The target was a DUF4176 domain-containing protein from an unclassified Sarcina.

Target sequence: MVKWNGLLPLGSIVLLNGSDKRMQIIGQVQADAVTHKVYDYAAVPFPEGYIDENELAMFQHEDIRLINAIGHLDDGEWEALAHLKELRDDLREGRVTVEELLERRGHTNV

Starting binder sequence: SIEYPESDEDIDLDPDSPAYAINKLVKEEGLTPREFTRGHREIEELMRRYGLSAEEAGEIVRRAIRERR

Folding the sequences together gives this model.
């Protein structure tokens, strides 16, 4: 069976474990400003789209059971995905702190 | 180039999707990122325009990629 490995590009549409609702990825490697937990993805319901920040789903790569669609990829997005994978590794290894991430990437409370 | 290590943590692609078809070509043909991006769009267009399956569109795009090389 053909599989995807690595971070999904923006605009990808997925099904999460335990749900049949399609979710569209709008962010990657995002920190929750309150808990400081880092998530691989932020997503909104598809095709409804973004309504407000309270309806953003945040989840990890491992929470995805099926990929319905891959978002648009060009040379810039491939490069961005490589950098995001590096950032995620740096966060997991402690080379970058969550406070640094919140300052760099921003979040809805800034 | 794209790396696709085999792993049980890898995520299944919908076998009826354009993404499945193009990623099959990555594994079999070794596509550059540009070839991936173009090929993915071409598969989508063939499926939408002509009602082809992802498999049928994927094989057409495989041939086009080989001819452009």

Nothing was tested at the bench: all structures and all effects on binding were computed predictions.

## Design 1

In the starting binder, loop residue Asp12 was changed to Phe and Tyr20, in helix 1, to Glu. The pair was predicted to be deleterious. Neither this variant nor the start could be placed reliably on the target, so no contact explained the difference. The start remained the running best.

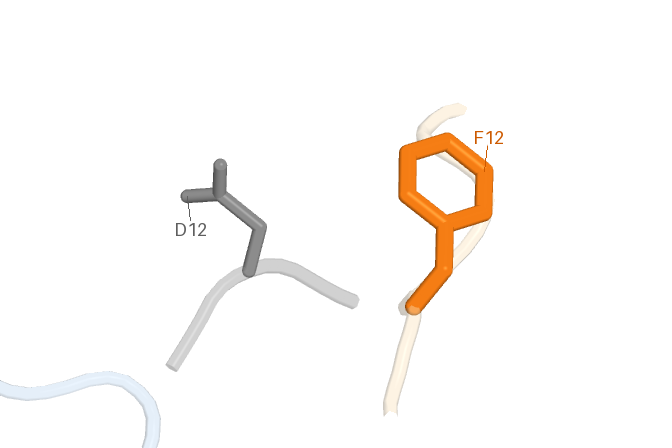
Binder Asp12 to Phe is shown with the old side chain in gray and the new in orange; target residues, blue in these close-ups, are too distant to appear. Dashes in these pictures mark polar contacts in a single prediction; a bond that most other predictions lack is treated as absent in the text.

## Design 2

Replacing Phe36 with Tyr and His40 with Glu, both in helix 2, was predicted to be deleterious. The helix gained a hydroxyl and a negative charge, but the binder's position stayed uncertain, leaving no structural explanation. Both replacements were dropped.

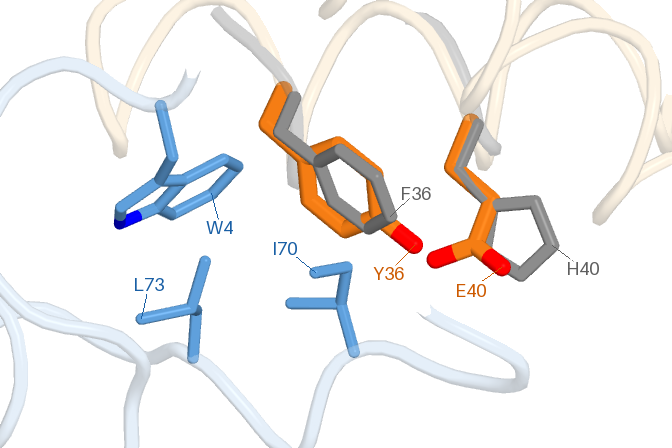
Binder Phe36 to Tyr and His40 to Glu are shown with target Trp4, Ile70 and Leu73.

## Design 3

Pro5 to Leu and Ile11 to Val in the loop came with Arg41 to Glu in helix 2. The predicted effect was deleterious. Again no dependable complex emerged to account for it, and the start was retained.

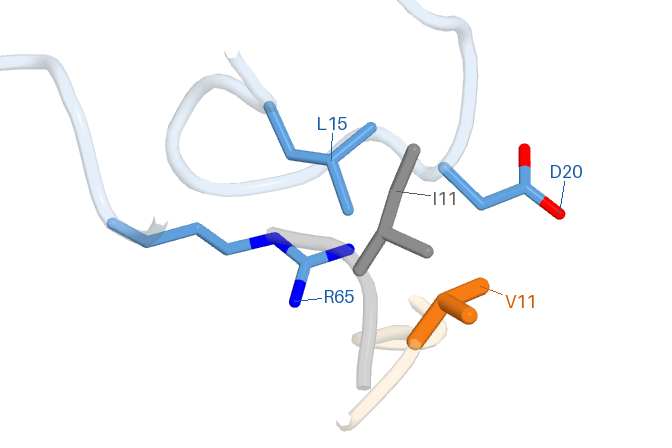
Binder Ile11 to Val is shown with target Leu15, Asp20 and Arg65.

## Design 4

Glu9 to Pro in the loop, Lys27 to Glu in helix 1 and Pro33 to Lys in helix 2 were together predicted to be beneficial. A well-defined complex now appeared. Pro9 rested against target His61 and Glu62, and its backbone formed a hydrogen bond with His61. Glu27 touched target Val2, while Lys33 lay against target Trp78.

Proline restricts backbone motion and may have organized the loop, and removing Glu9 may have avoided repulsion from target Glu62. No replacement could be credited alone. All three passed into the new running best.

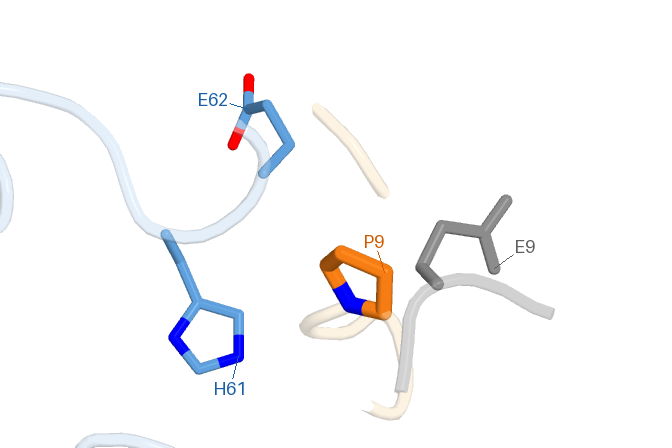
Binder Glu9 to Pro is shown with target His61 and Glu62.

## Design 5

The combination of Tyr4 to Leu in the loop and Lys33 to Arg in helix 2 was predicted to be strongly deleterious. Tyr4 had contacted target Arg92, and Lys33 target Trp78; the variant had no reliable placement. Arginine preserved the charge, whereas leucine gave up both ring and hydroxyl, but either change could have mattered. Design 4 stayed the running best.

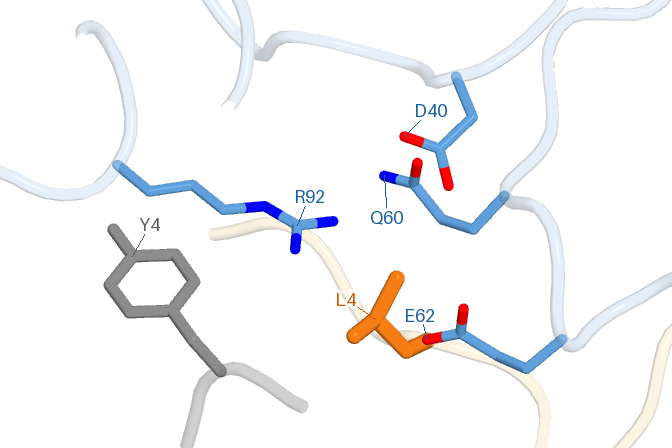
Binder Tyr4 to Leu is shown with target Asp40, Gln60, Glu62 and Arg92.

## Design 6

Loop Pro9 became Leu and helix 2 Phe36 became Asn, a pair predicted to be highly deleterious. Pro9 had sat against target His61 and Glu62, and Phe36 against the hydrophobic patch of target Trp4, Leu73 and Trp78. The binding arrangement became uncertain. A looser loop, or a small polar amide facing that patch, could have been responsible. Neither was kept.

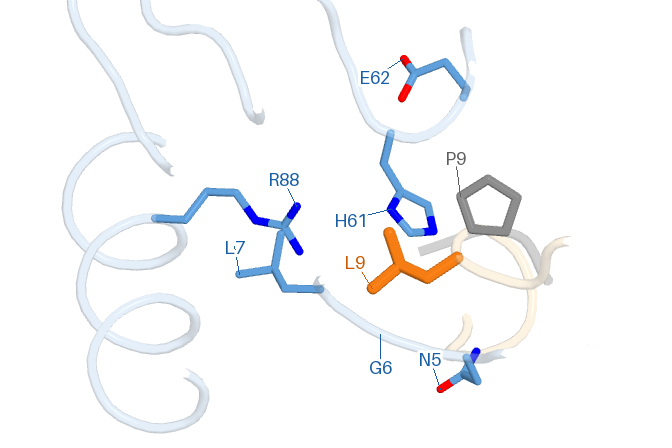
Binder Pro9 to Leu is shown with target residues including His61, Glu62 and Arg88.

## Design 7

Asp10 to Tyr in the loop, with Lys33 to Phe in helix 2, gave a strongly deleterious prediction. Asp10 had touched target Lys3 and hydrogen-bonded to target Asn5, a setting suited to a small acid. Phenylalanine offered a ring where Lys33 had met target Trp78, yet no credible complex resulted. The running best was unchanged.

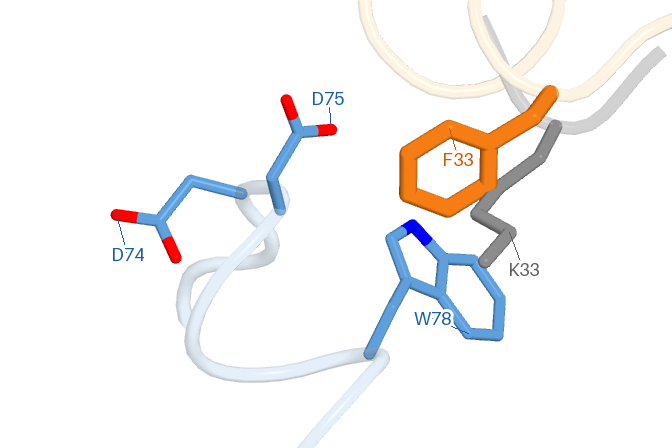
Binder Lys33 to Phe is shown with target Asp74, Asp75 and Trp78.

## Design 8

Asp8 to Leu in the loop and Thr37 to Ile in helix 2 were predicted to be strongly beneficial. Asp8 had touched target His61 and formed a salt bridge with Arg88. Leu8 gave up that bridge but nestled among target Gly6, Leu7, His61, Lys85 and Arg88. Ile37 traded threonine's hydrogen bond to target Trp78 for close contact with Trp78 and Asp74. Elsewhere, binder Tyr4 gained a hydrogen bond to target Asp40, and the Pro5 backbone gained one to target Arg88.

Burying nonpolar surface, which lysine and arginine also offer along their stems, probably outweighed the lost polar interactions. The individual contributions were not separated, and both replacements entered the running best.

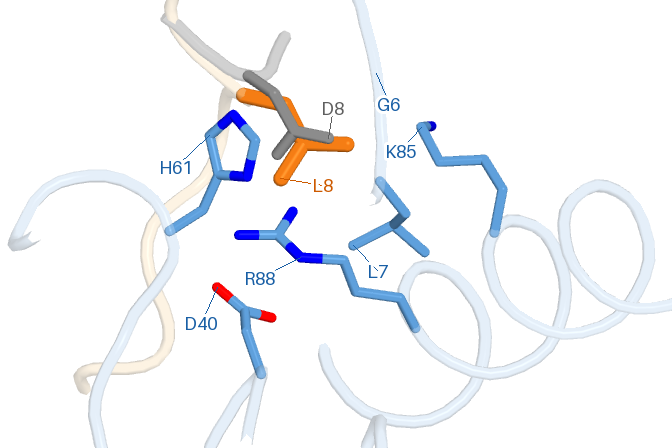
Binder Asp8 to Leu is shown with target residues including Leu7, His61, Lys85 and Arg88.

## Design 9

Glu6 to Met and Leu13 to Glu in the loop, joined by Ala19 to His in helix 1, were predicted to be highly deleterious. Leu13 had paired its backbone with target Val2 and lain among Val2, Lys3, Trp4 and Ile67. Ala19 had touched target Ile70, and Glu6 target Arg88 and Arg92. The complex lost definition, perhaps because a charge at position 13 suited its largely nonpolar surroundings poorly. Design 8 remained the running best.

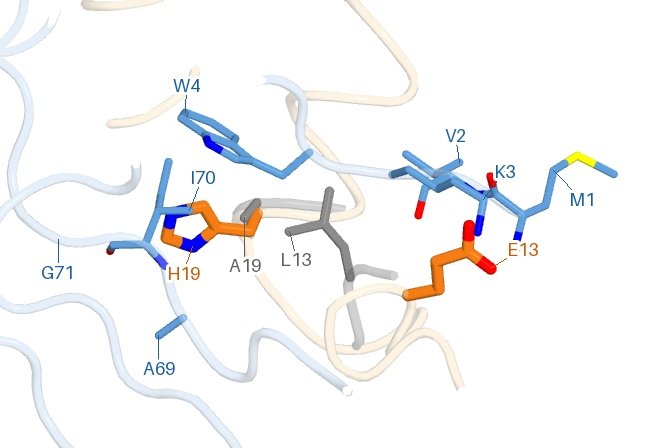
Binder Leu13 to Glu and Ala19 to His are shown with target residues including Val2, Trp4 and Ile70.

## Design 10

Three loop replacements, Pro5 to Trp, Asp12 to Gly and Asp14 to Leu, were predicted to be strongly deleterious. The binder shifted. Pro5 had contacted target Gln60, Glu62 and Arg88, whereas Trp5 lay by target Trp4, Asn5, Trp78 and Leu81. Gly12 added backbone pairing with target Arg65 but lost the salt bridge to Lys3, and Leu14 newly reached target Leu15 and Leu66. Binder Tyr4 left target Val38 and Asp40. The new contacts apparently did not repay these losses, and the set was discarded.

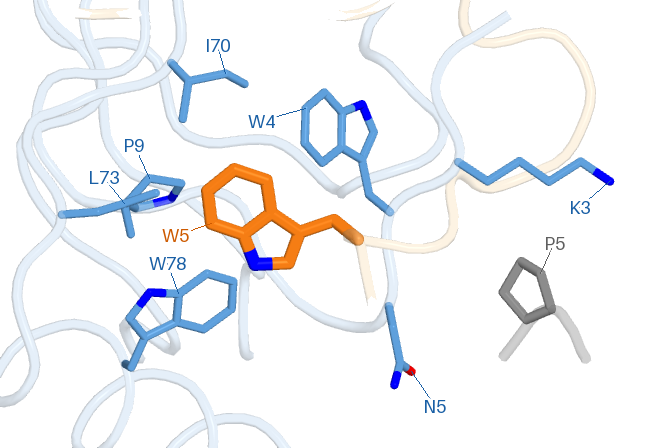
Binder Pro5 to Trp is shown with target residues including Trp4, Asn5 and Trp78.

## Design 11

For Asp10 to Asn, Asp12 to Phe and Leu13 to Phe, all in the loop, the prediction was strongly deleterious. Both aspartates had contacted target Lys3, Asp12 through a salt bridge. Removing their charges while enlarging the side chain beside target Trp4 and Ile67 may explain why the binder no longer settled convincingly. None was carried forward.

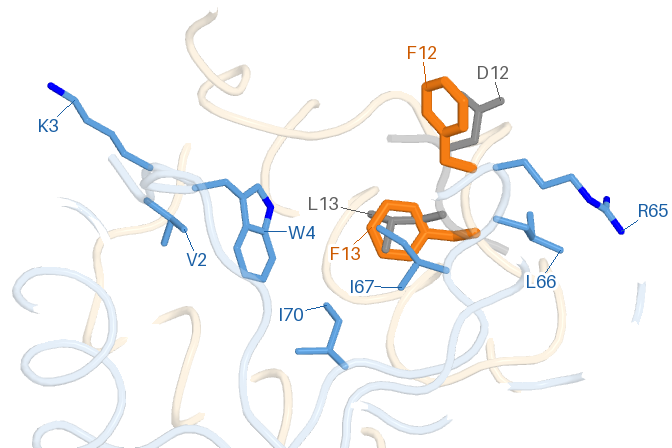
Binder Leu13 to Phe and Asp12 to Phe are shown with target residues including Lys3, Trp4 and Ile67.

## Design 12

Leu13 to Met in the loop and Glu27 to Asp in helix 1 were predicted to be highly deleterious. Met13 still met target Lys3, Trp4 and Ile67 and reached Ile70, but lost leucine's contact and backbone pairing with Val2. The shorter Asp27 only grazed Val2. Binder Ile37 also lost touch with target Trp78. Even chemically mild changes seemed able to loosen the interface, and both were dropped.

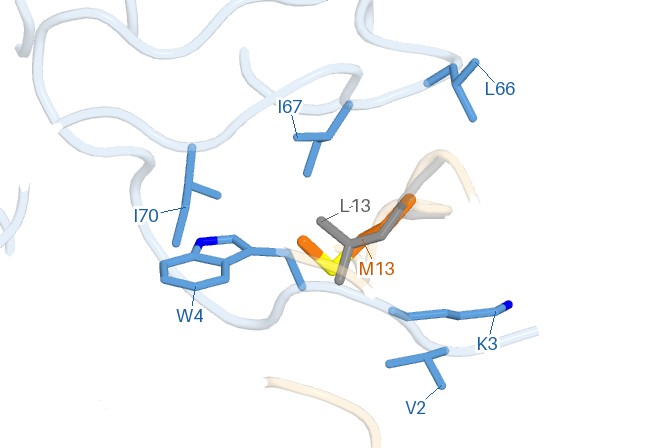
Binder Leu13 to Met is shown with target residues including Val2, Trp4, Ile67 and Ile70.

## Design 13

Pro5 to Trp, Leu8 to Gln and Asp12 to Tyr in the loop were predicted to be strongly deleterious. Trp5 now lay against target Val38, Arg88, Leu91 and Arg92, while binder Tyr4 lost Val38 and Arg88, suggesting competition for space. Gln8 hydrogen-bonded to target Asp40 and Arg88 but surrendered much of leucine's packing. Tyr12 kept the backbone pairing with target Ile67 but could not form the Lys3 salt bridge. The running best stood.

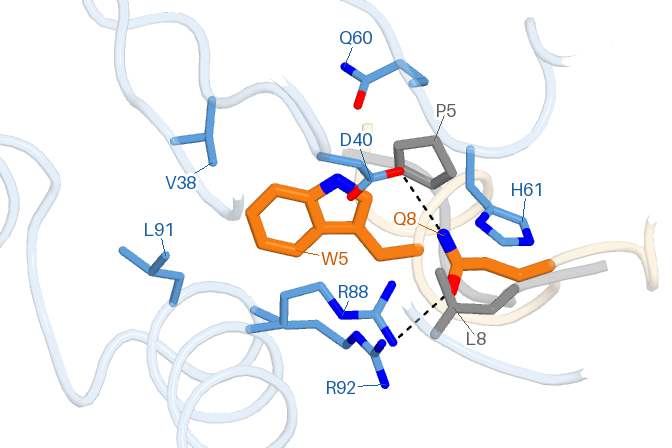
Binder Leu8 to Gln and Pro5 to Trp are shown with target residues including Val38, Asp40 and Arg88.

## Design 14

Leu13 to Ala and Asp14 to Tyr in the loop accompanied a return of Ile37 to Thr in helix 2. The set was predicted to be highly deleterious, and the binder's placement became unreliable. Asp14 had contacted target Ile67 and Asn68. Thr37 had allowed a defined complex in Design 4, so the loop changes probably contributed, with alanine perhaps leaving a gap beside target Trp4 and Ile67. All were discarded.

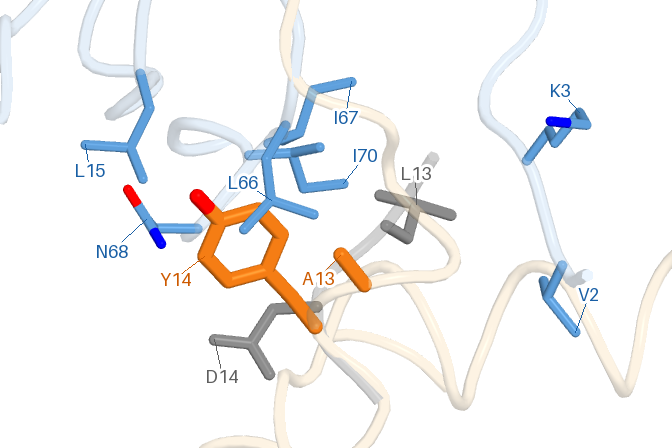
Binder Leu13 to Ala and Asp14 to Tyr are shown with target residues including Val2, Ile67 and Asn68.

## Design 15

Ile11 to Met and Leu13 to Trp in the loop, plus Ala19 to Val in helix 1, were predicted to be strongly deleterious. Ile11 had paired its backbone with target Trp4 and fitted against His61, Ile64, Leu66 and Ile67. Although all three new residues were hydrophobic, no trustworthy complex formed, suggesting that shape and size mattered too. Design 8 remained the running best.

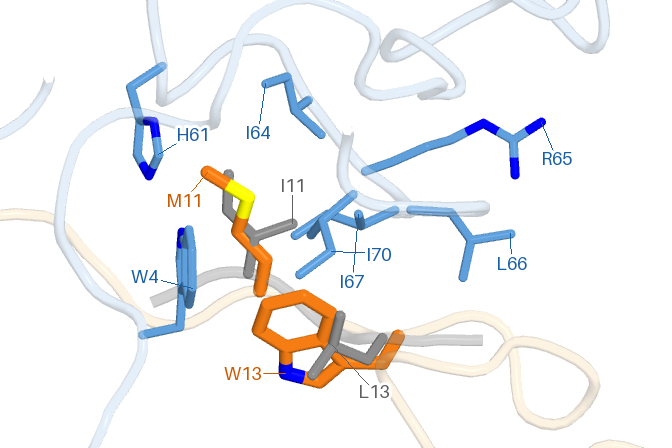
Binder Leu13 to Trp and Ile11 to Met are shown with target residues including Trp4, Ile64 and Ile67.

## Design 16

Glu6 to Arg and Asp14 to Glu in the loop, with Glu27 to Pro in helix 1, were predicted to be beneficial. Glu6 had touched target Arg92; Arg6 instead met target Gln60 and formed a salt bridge with Glu62, keeping the backbone hydrogen bond to Arg88. Glu14 preserved the contacts with target Ile67 and Asn68. Binder Tyr4 gained target Val29 and Tyr39, although Pro5 lost its hydrogen bond to Arg88.

The new charge pair was a plausible, unproven source of the gain. Pro27 made no lasting contact, which suggested that touching target Val2 from here was dispensable and that Met13 was the likelier problem in Design 12. All three replacements joined the running best.

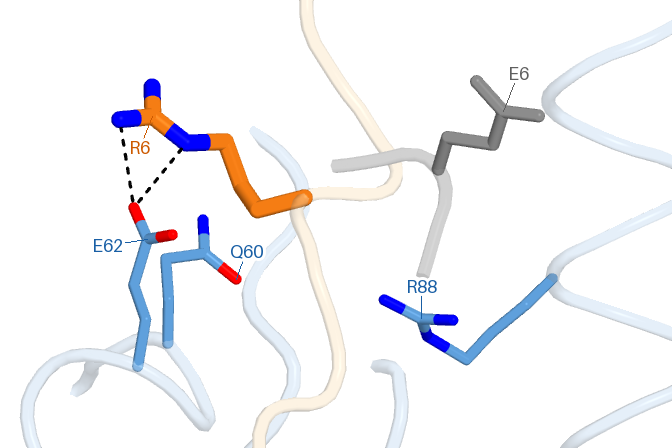
Binder Glu6 to Arg is shown with target Gln60, Glu62 and Arg88.

## Design 17

Changing loop Asp10 to Ser and helix 1 Tyr20 to Arg was predicted to be highly deleterious. Asp10 had engaged target Lys3 and Asn5, while Tyr20 had covered target Met1 and Val2. Losing an acid beside lysine, or putting a charge against those nonpolar residues, could explain why the complex became uncertain. Design 16 stayed the running best.

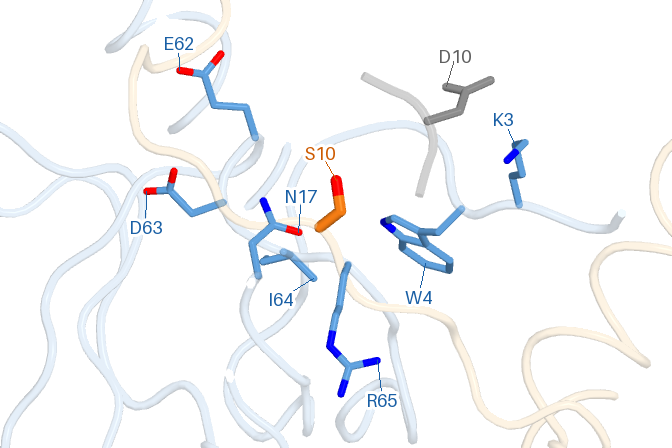
Binder Asp10 to Ser is shown with target residues including Lys3, Trp4 and Arg65.

## Design 18

Leu8 to Lys and Asp10 to Tyr, both in the loop, were predicted to be strongly deleterious. Leu8 had rested on target Leu7, His61 and Arg88, where lysine might face repulsion from the arginine. Tyrosine again removed the acid beside target Lys3 and Asn5. The binder could not be positioned with confidence, and neither replacement was kept.

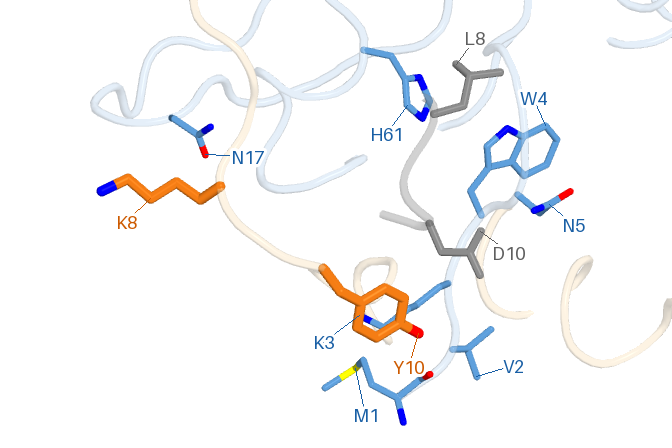
Binder Asp10 to Tyr and Leu8 to Lys are shown with target residues including Lys3, Asn5 and His61.

## What the predictions favored

Design 16 was the overall best, predicted to be far better than the start, with a confidently modelled interface. It carried Glu6 to Arg, Asp8 to Leu, Glu9 to Pro, Asp14 to Glu, Lys27 to Pro, Pro33 to Lys and Thr37 to Ile.

Final binder sequence: SIEYPRSLPDIDLEPDSPAYAINKLVPEEGLTKREFIRGHREIEELMRRYGLSAEEAGEIVRRAIRERR

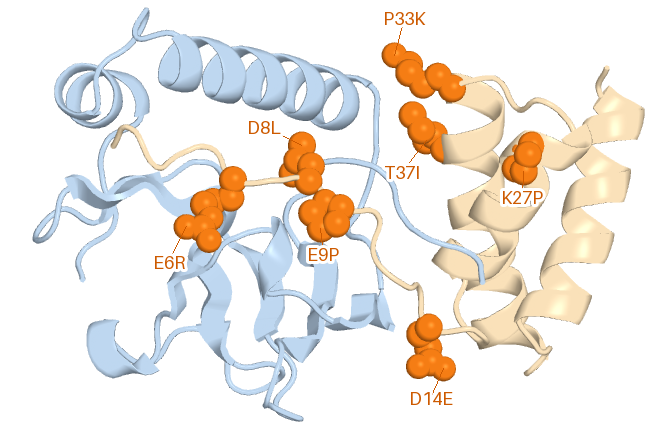
The final complex is shown with the target in pale blue, the binder in pale orange and side chains that differ from the start as orange spheres.

Because replacements always came in groups, preferences at single positions remained inferences. The predictions favored an extended binder loop whose residues 11 to 14 paired their backbone with target Val2, Trp4 and Ile67. Branched hydrophobic side chains suited positions 11 and 13: every design replacing Leu13, whether with Glu, Phe, Met, Ala or Trp, fared much worse. Small acids suited positions 10 and 12, beside target Lys3. Earlier in the loop, the favored residues were tyrosine at 4 for target Val38 and Asp40, arginine at 6 for target Glu62, leucine at 8 for target Leu7, His61 and Arg88, and prolines at 5 and 9.

On the helices, the predictions favored Tyr20 over target Met1 and Val2, a small Ala19 against target Ile70, and hydrophobic Phe36 and Ile37 against target Leu73 and Trp78, with Lys33 forming a salt bridge to target Asp75. They argued against removing the acids at binder positions 10 and 12, putting polar or charged groups at 8, 13 or 36, and crowding the loop with large aromatics at 5, 10, 12 or 13.